# Mutating a minibinder against a ribokinase-family sugar kinase

The target is a sugar/nucleoside kinase of the ribokinase family from Clostridium beijerinckii, possibly just one domain of it.

Target sequence: MWTIDEARKTLVDIASKADIVMPGLDEADFLLGLTNKDDVADFFLNKEAKIVAVKLGPEGCYIKDKKEGVKVAGYNVSDLIQDTAGAGDGFAAGFLAGYLEKLSLNEIGQYANGVGTMATLVQGDMEGYPYYDQLMEFIGKRQGVER

Starting minibinder, 79 residues: SPSYPERIVRALAIYLRLRGGLLSEEDKEGVKKAIEILEEKLKKGEKLTPKEIEEIVKKHVKDPAFHFALHILIHQGLN

Computed backbone of the complex, before any changes:
């Protein structure tokens, strides 16, 4: 019933109508035949997307909207990784938090990379995902402290 | 990998842990309730559509910014 080609076209059609798209590079290569992060972002920005976050694995992410594109560095935790399952869900939640707070693209990427990375450092269903203060400590930001 | 409805429920739980403090206490409890209902339905093997997930969460959470966030999570491309 479903061919691989029909499934690909359906997924591309759905993603092409989304306001926000968060593709991985491997997914984009499979779906679009594109391997360059800026080309991937531009493909969706030329459709319906207002903002695209291209996930780059350990390299972090590339976030682009209609005005600018920003590469946001990942966190070097290769020796500490316990389980990569759920990293994408963490990325999405961190991205969403930054986006709703109307942060800069760089800060959105830091939230997304941070939550996604912290998810990989602990075995378990929810144990790796941070509370806000833990995320701020991990990404090197401080809460507004008197001084 | 988890089914699409399970991923949405997971993302809501992650968001609540991360920024639940920005929600009113009423809406924070609303998100927790919605997650509980969705988890019970999934545990029973019920298939949930994006529309059903959205309806359950909107019934318990009133914050419009959170509704917008939920819409994005449910309807983002490349699930």
């Amino acid at each position: 019933m479903w061919t691989i080609d029909e499934a690909r076209k359906t997924l591309v059609d759905i993603a092409s109508k989304a306001d926000i798209v968060m593709p991985g590079l491997d997914e984009a290569d499979f779906l679009l035949g594109l391997t360059n992060k800026d080309d991937v972002a531009d493909f969706f920005l030329n459709k319906e997307a207002k903002i695209v976050a291209v996930k780059l694995g350990p390299e972090g992410c590339y976030i682009k909207d209609k005005k600018e594109g920003v590469k946001v560095a990942g966190y070097n935790v290769s020796d500490l990784i316990q389980d990569t399952a759920g990293a994408g869900d963490g990325f999405a939640a961190g991205f969403l938090a930054g986006y709703l707070e109307k942060l800069s693209l760089n800060e959105i990427g830091q939230y997304a990379n941070g939550v996604g990375t912290m998810a990989t450092l602990v075995q378990g269903d929810m144990e790796g995902y941070p509370y806000y203060d833990q995320l701020m400590e991990f990404i090197g930001k401080r809460q507004g402290v008197e001084r | 990998s988890p089914s699409y409805p399970e991923r949405i429920v997971r993302a809501l739980a992650i968001y609540l842990r991360l920024r639940g403090g920005l929600l009113s206490e009423e809406d924070k409890e609303g998100v927790k309730k919605a997650i509980e209902i969705l988890e019970e339905k999934l545990k029973k093997g019920e298939k949930l559509t994006p529309k059903e997930i959205e309806e359950i969460v909107k019934k318990h959470v009133k914050d419009p910014a959170f509704h917008f966030a939920l819409h994005i999570l449910i309807h983002q491309g490349l699930n």

The site is largely helical, with neighboring loops. It includes a nonpolar patch around target L96 and L100, the acids D89 and E101, and a tyrosine-rich stretch from Y129 to Y132. The binder meets it with helix 1, helix 4 and its closing loop.

Every structure and binding outcome here is computed, not measured. All mutations are in the binder, and each variant is built on and compared with the baseline, the best design so far.

## R17D+I72F

Q: What does R17D+I72F, in helices 1 and 4, do to predicted binding?

A: It becomes far weaker, and the variant cannot be placed reliably. In the baseline, binder R17 lies against target Y129 and Y131, and binder I72 against target I20, L96 and Y99. Aspartate may be too short for the tyrosines, or phenylalanine too bulky for its patch; the pair leaves this open.

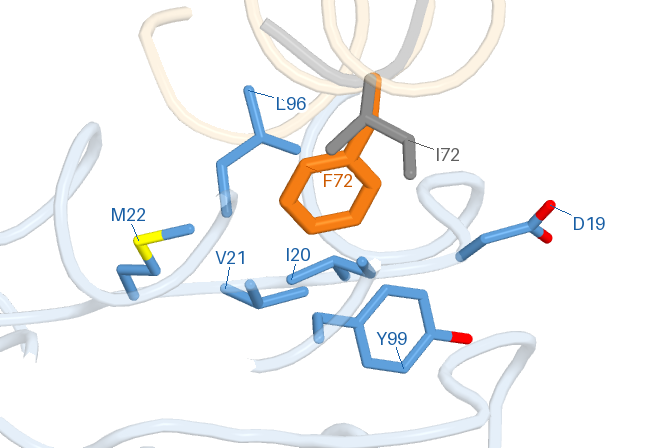
I72F on the earlier design's pose near target I20, L96 and Y99, with the old side chain gray, the new one orange and target residues blue. Throughout, dashed lines are the polar contacts of just the one model drawn; the description keeps to bonds found in a majority of the models.

## R17E+G77D

Q: How does R17E+G77D, in helix 1 and the closing loop, compare?

A: It ranks far lower, with no dependable binding mode. Binder R17 again gives way to an acid beside the target's tyrosines. Binder G77 only grazes target A15, A18 and I20 to M22, where aspartate could bring crowding and a poorly solvated charge. Either mutation could be responsible.

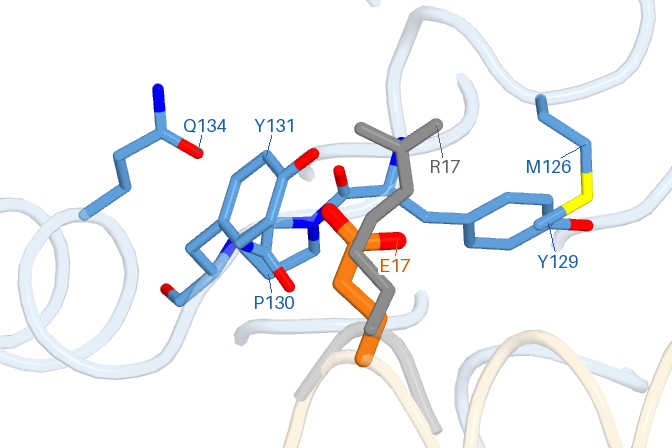
R17E on the earlier design's pose, near target M126, Y129 and Y131.

## L22Y

Q: Does L22Y, in helix 1, change predicted affinity?

A: It stays about level. Leucine and tyrosine both just brush target E101, so the ring adds little. Elsewhere, contact with target M126 passes from binder I14 to R17. The starting design remains the baseline.

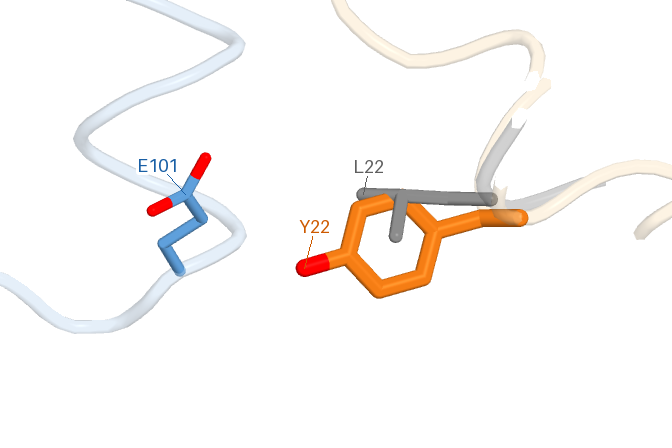
L22Y beside target E101.

## I14T+Y15F

Q: What follows from I14T+Y15F, at adjacent helix 1 positions?

A: Predicted affinity falls sharply, and no trustworthy complex emerges. Binder I14 rests on target D89, A93, M126 and Y129, while binder Y15 covers target L96, A97 and L100. Threonine is smaller, more polar and less helix-friendly, and phenylalanine lacks the hydroxyl. Their separate effects are unknown.

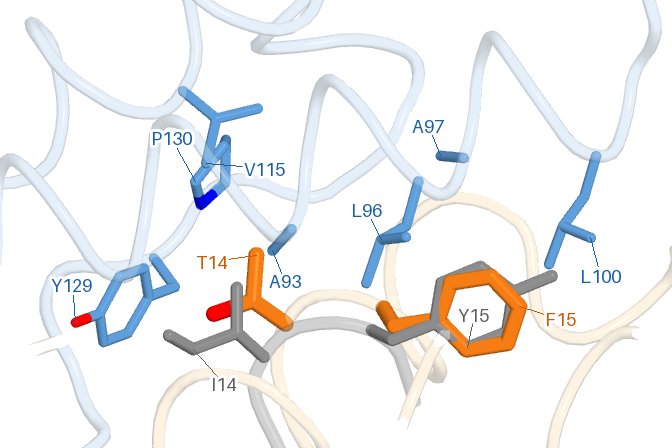
I14T+Y15F near target A93, L96, L100 and Y129.

## R19E+Q76M

Q: Where does R19E+Q76M, in helices 1 and 4, rank?

A: Far lower, and its placement is uncertain. Binder R19 forms a salt bridge with target E101 and touches Y132, so glutamate plausibly turns attraction into repulsion. Binder Q76 only skims target A18, I20 and M22, but methionine there may also contribute.

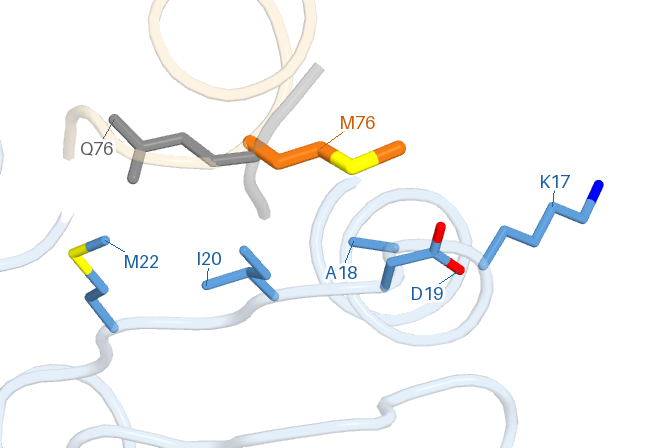
Q76M near target A18, I20 and M22.

## A65D

Q: What is the effect of A65D, in helix 4?

A: It is predicted to strengthen binding and becomes the baseline. Alanine hardly reaches target L100, whereas aspartate sits against it. Binder R10 gains contact with target G86 but loses hydrogen bonds to D125 and Y129, and binder R17 takes over from I14 at target M126. An acid is an unusual partner for leucine, so the benefit may come from this resettling.

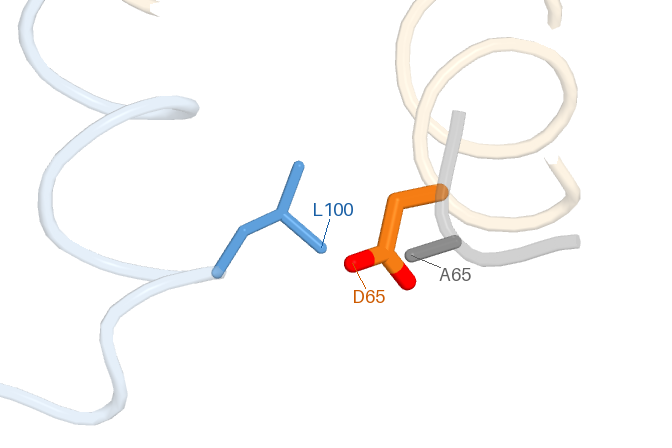
A65D beside target L100.

## I72M

Q: How does I72M, in helix 4, fare?

A: Predicted binding is weaker, so I72 stays. Both side chains touch target I20 and L96. However, binder L18 loses target A93 and P130, and binder R10 returns to its earlier hydrogen bonds. The longer, flexible methionine may shift how helix 1 is seated.

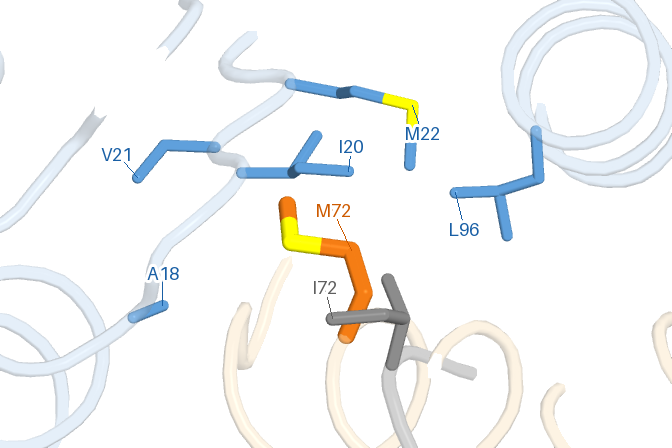
I72M near target I20 and L96.

## L22F

Q: What does L22F, in helix 1, do to the ranking?

A: It changes little, and L22 is kept. Phenylalanine reaches target E101 where leucine has no lasting contact, but a ring offers little to a carboxylate. Binder R10 also loses target G86, and binder N79 its backbone hydrogen bond to target E27.

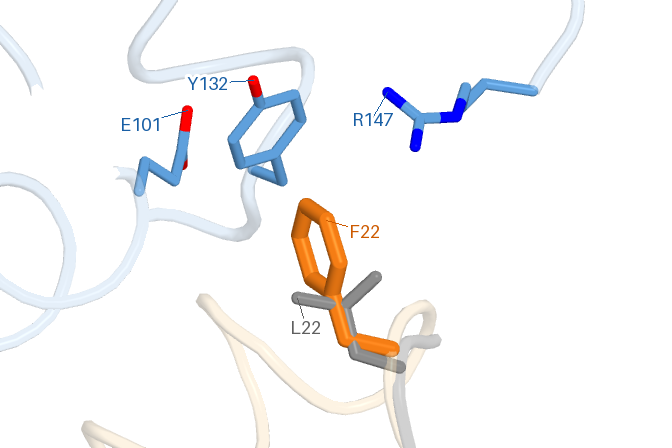
L22F near target E101, Y132 and R147.

## R7Y+R17W

Q: What happens with R7Y+R17W, both in helix 1?

A: Predicted binding is much weaker, with no credible docked arrangement. Tyrosine cannot keep binder R7's salt bridge to target D89. Binder R17 hydrogen-bonds to the backbone of target M126 and Y129 and lies along P130 and Y131, a fit that bulky tryptophan may disrupt. Neither loss is isolated.

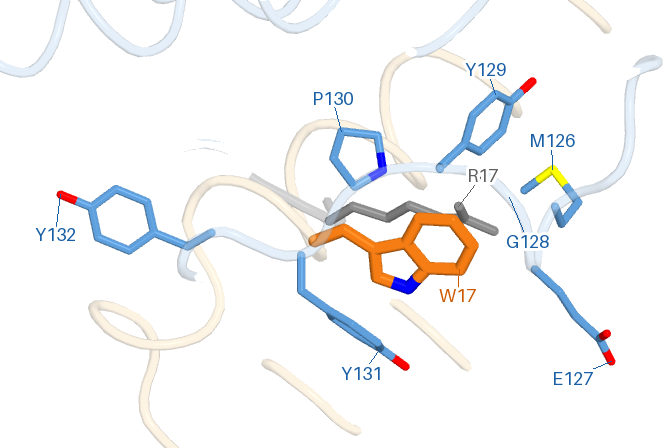
R17W on the earlier design's pose, near target M126 and Y129 to Y132.

## Y4F+E36K

Q: How does Y4F+E36K, in helices 1 and 2, compare?

A: It ranks higher, and both mutations join A65D in the baseline. Neither position touches the target consistently, before or after, and the only contact change is binder L78 losing target L31. The contacts do not explain the gain, and neither mutation can be credited alone.

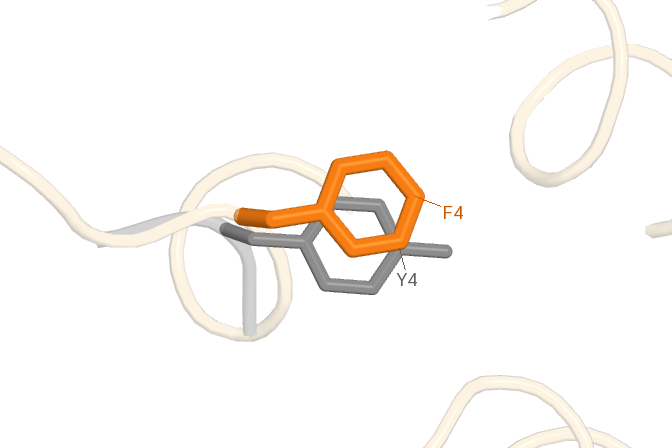
Y4F, with no target residue close enough to draw.

## V31A

Q: Does V31A, in helix 2, alter predicted affinity?

A: It rises, and V31A is carried forward. Neither valine nor alanine has a persistent target contact. Yet binder A11 now meets target D89, the backbone of binder L18 hydrogen-bonds to target R147, and binder R19 regains its salt bridge with target E101. The smaller side chain may let the binder's helices settle differently.

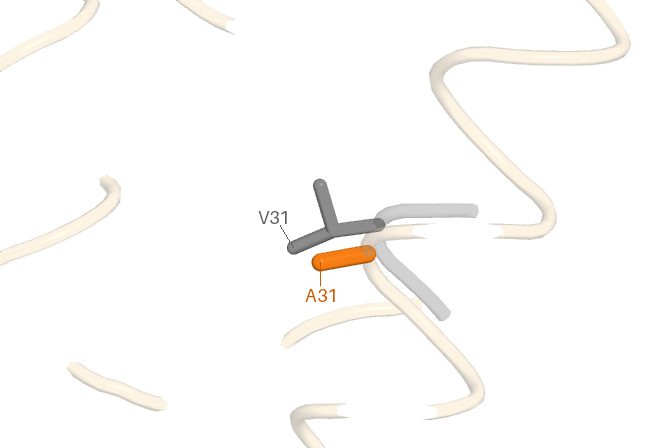
V31A, with no target residue near enough to show.

## Q76W

Q: What does Q76W, in helix 4, do?

A: Predicted binding is about the same, so Q76 remains. Glutamine hydrogen-bonds to the backbone of target M22, while tryptophan instead leans on target A92. The nonpolar contact seems to offset the lost polar one.

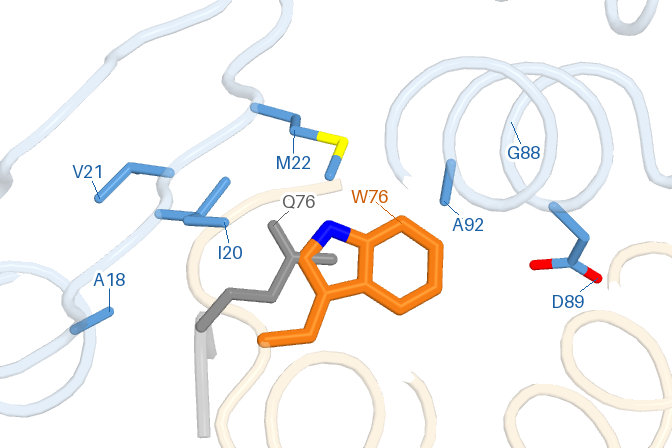
Q76W near target M22 and A92.

## R17H

Q: Where does R17H, in helix 1, rank?

A: Roughly level with the baseline, which keeps R17. Histidine loses arginine's contacts with target M126, P130 and Y132, but retains the hydrogen bond to the Y129 backbone, lies against Y129 and Y131, and adds a hydrogen bond to Y131. This suggests that hydrogen bonding and fit matter more here than a full positive charge.

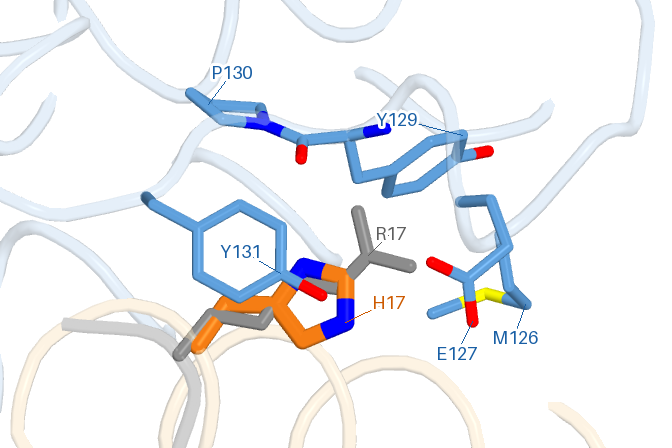
R17H near target M126, Y129 and Y131.

## I72V+L78M

Q: How does I72V+L78M, in helix 4 and the closing loop, fare?

A: Predicted affinity hardly moves, and neither mutation is kept. Valine preserves contact with target I20 and L96. Methionine trades target V21 for F44 while holding A15, P23, E27 and L31. Binder N79 gains a hydrogen bond to target E27, but the binder's links to R147 and E101 through L18 and R19 lapse. These changes may cancel.

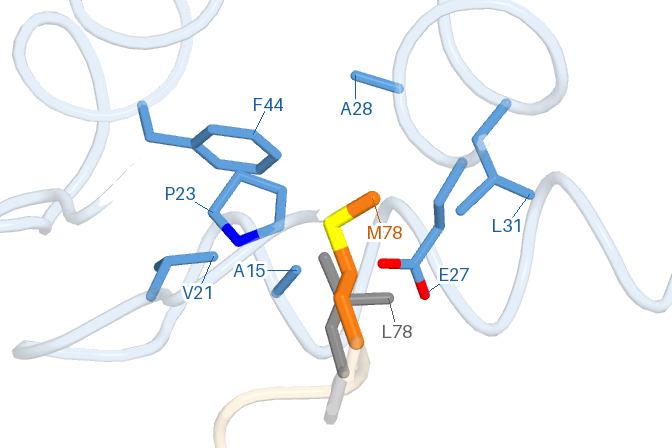
L78M near target A15, P23, L31 and F44.

## R10M+L18N

Q: What comes of R10M+L18N, both in helix 1?

A: The pair is predicted to weaken binding greatly, leaving no convincing complex. Methionine cannot replace binder R10's salt bridge with target D89. Binder L18 nestles among target A93, A97, V115, P130 and L135, nonpolar surroundings that would poorly suit asparagine. Either change could account for the drop.

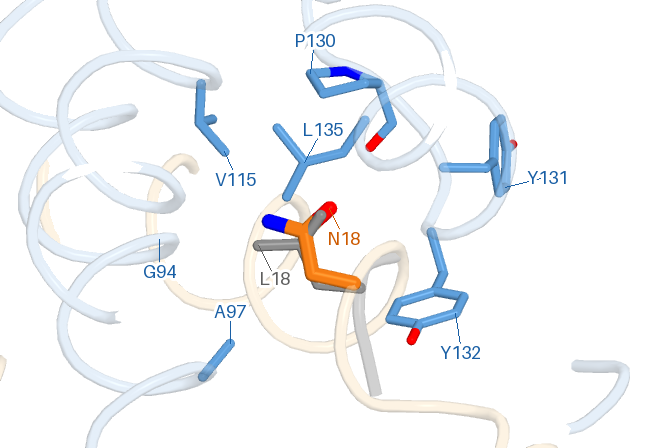
L18N on the earlier design's pose, near target A97, V115, P130 and L135.

## I72H

Q: What is the effect of I72H, in helix 4?

A: The ranking is essentially unchanged, and I72 stays. Histidine still touches target I20 and L96, so this spot apparently accepts some polarity. Binder L78 gains target F44, while binder Y15 loses target L96, and the hydrogen bonds from binder L18 and Q76 disappear.

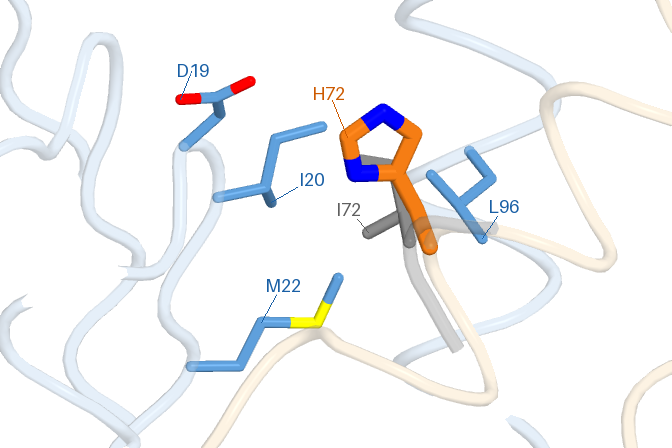
I72H near target I20 and L96.

## The final design

The best design carries Y4F+V31A+E36K+A65D. It ranks far higher than the start, and its interface is predicted with confidence. Of the four mutated residues, only D65 touches the target.

Final sequence: SPSFPERIVRALAIYLRLRGGLLSEEDKEGAKKAIKILEEKLKKGEKLTPKEIEEIVKKHVKDPDFHFALHILIHQGLN

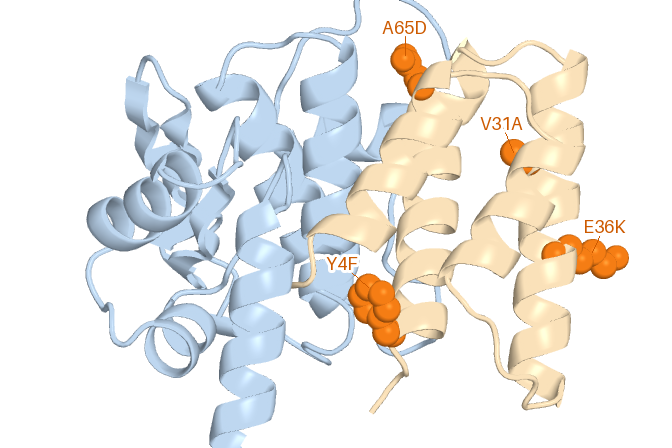
The whole final complex, with the target pale blue, the binder pale orange and side chains that differ from the start as orange spheres.

## What this target wants from a binder

The predictions favor a helix 1 that matches the target's acids with positive charge: binder R7 and R10 for target D89, and binder R19 for target E101. Between them, binder I14, Y15 and L18 supply nonpolar surface for target A93, L96, L100 and V115. At binder position 17, a hydrogen-bond donor suits the target's tyrosine-rich stretch, with arginine and histidine ranking alike.

On helix 4, the predictions favor aspartate over alanine at binder position 65, with F68, I72 and L73 covering target I20, L96, Y99 and L100. Position 72 accepts histidine, or valine alongside L78M, but methionine ranks lower. Binder position 78 suits a hydrophobic side chain against target A15, P23 and L31. Positions 22 and 76 tolerate aromatic rings without a predicted gain, while positions away from the interface can still improve the ranking.

The predictions argue against removing the arginines that face acids, making binder positions 14 or 18 polar, and putting an acid or tryptophan at position 17. Each of these warnings comes from double mutations, so the blame on any single residue remains an inference.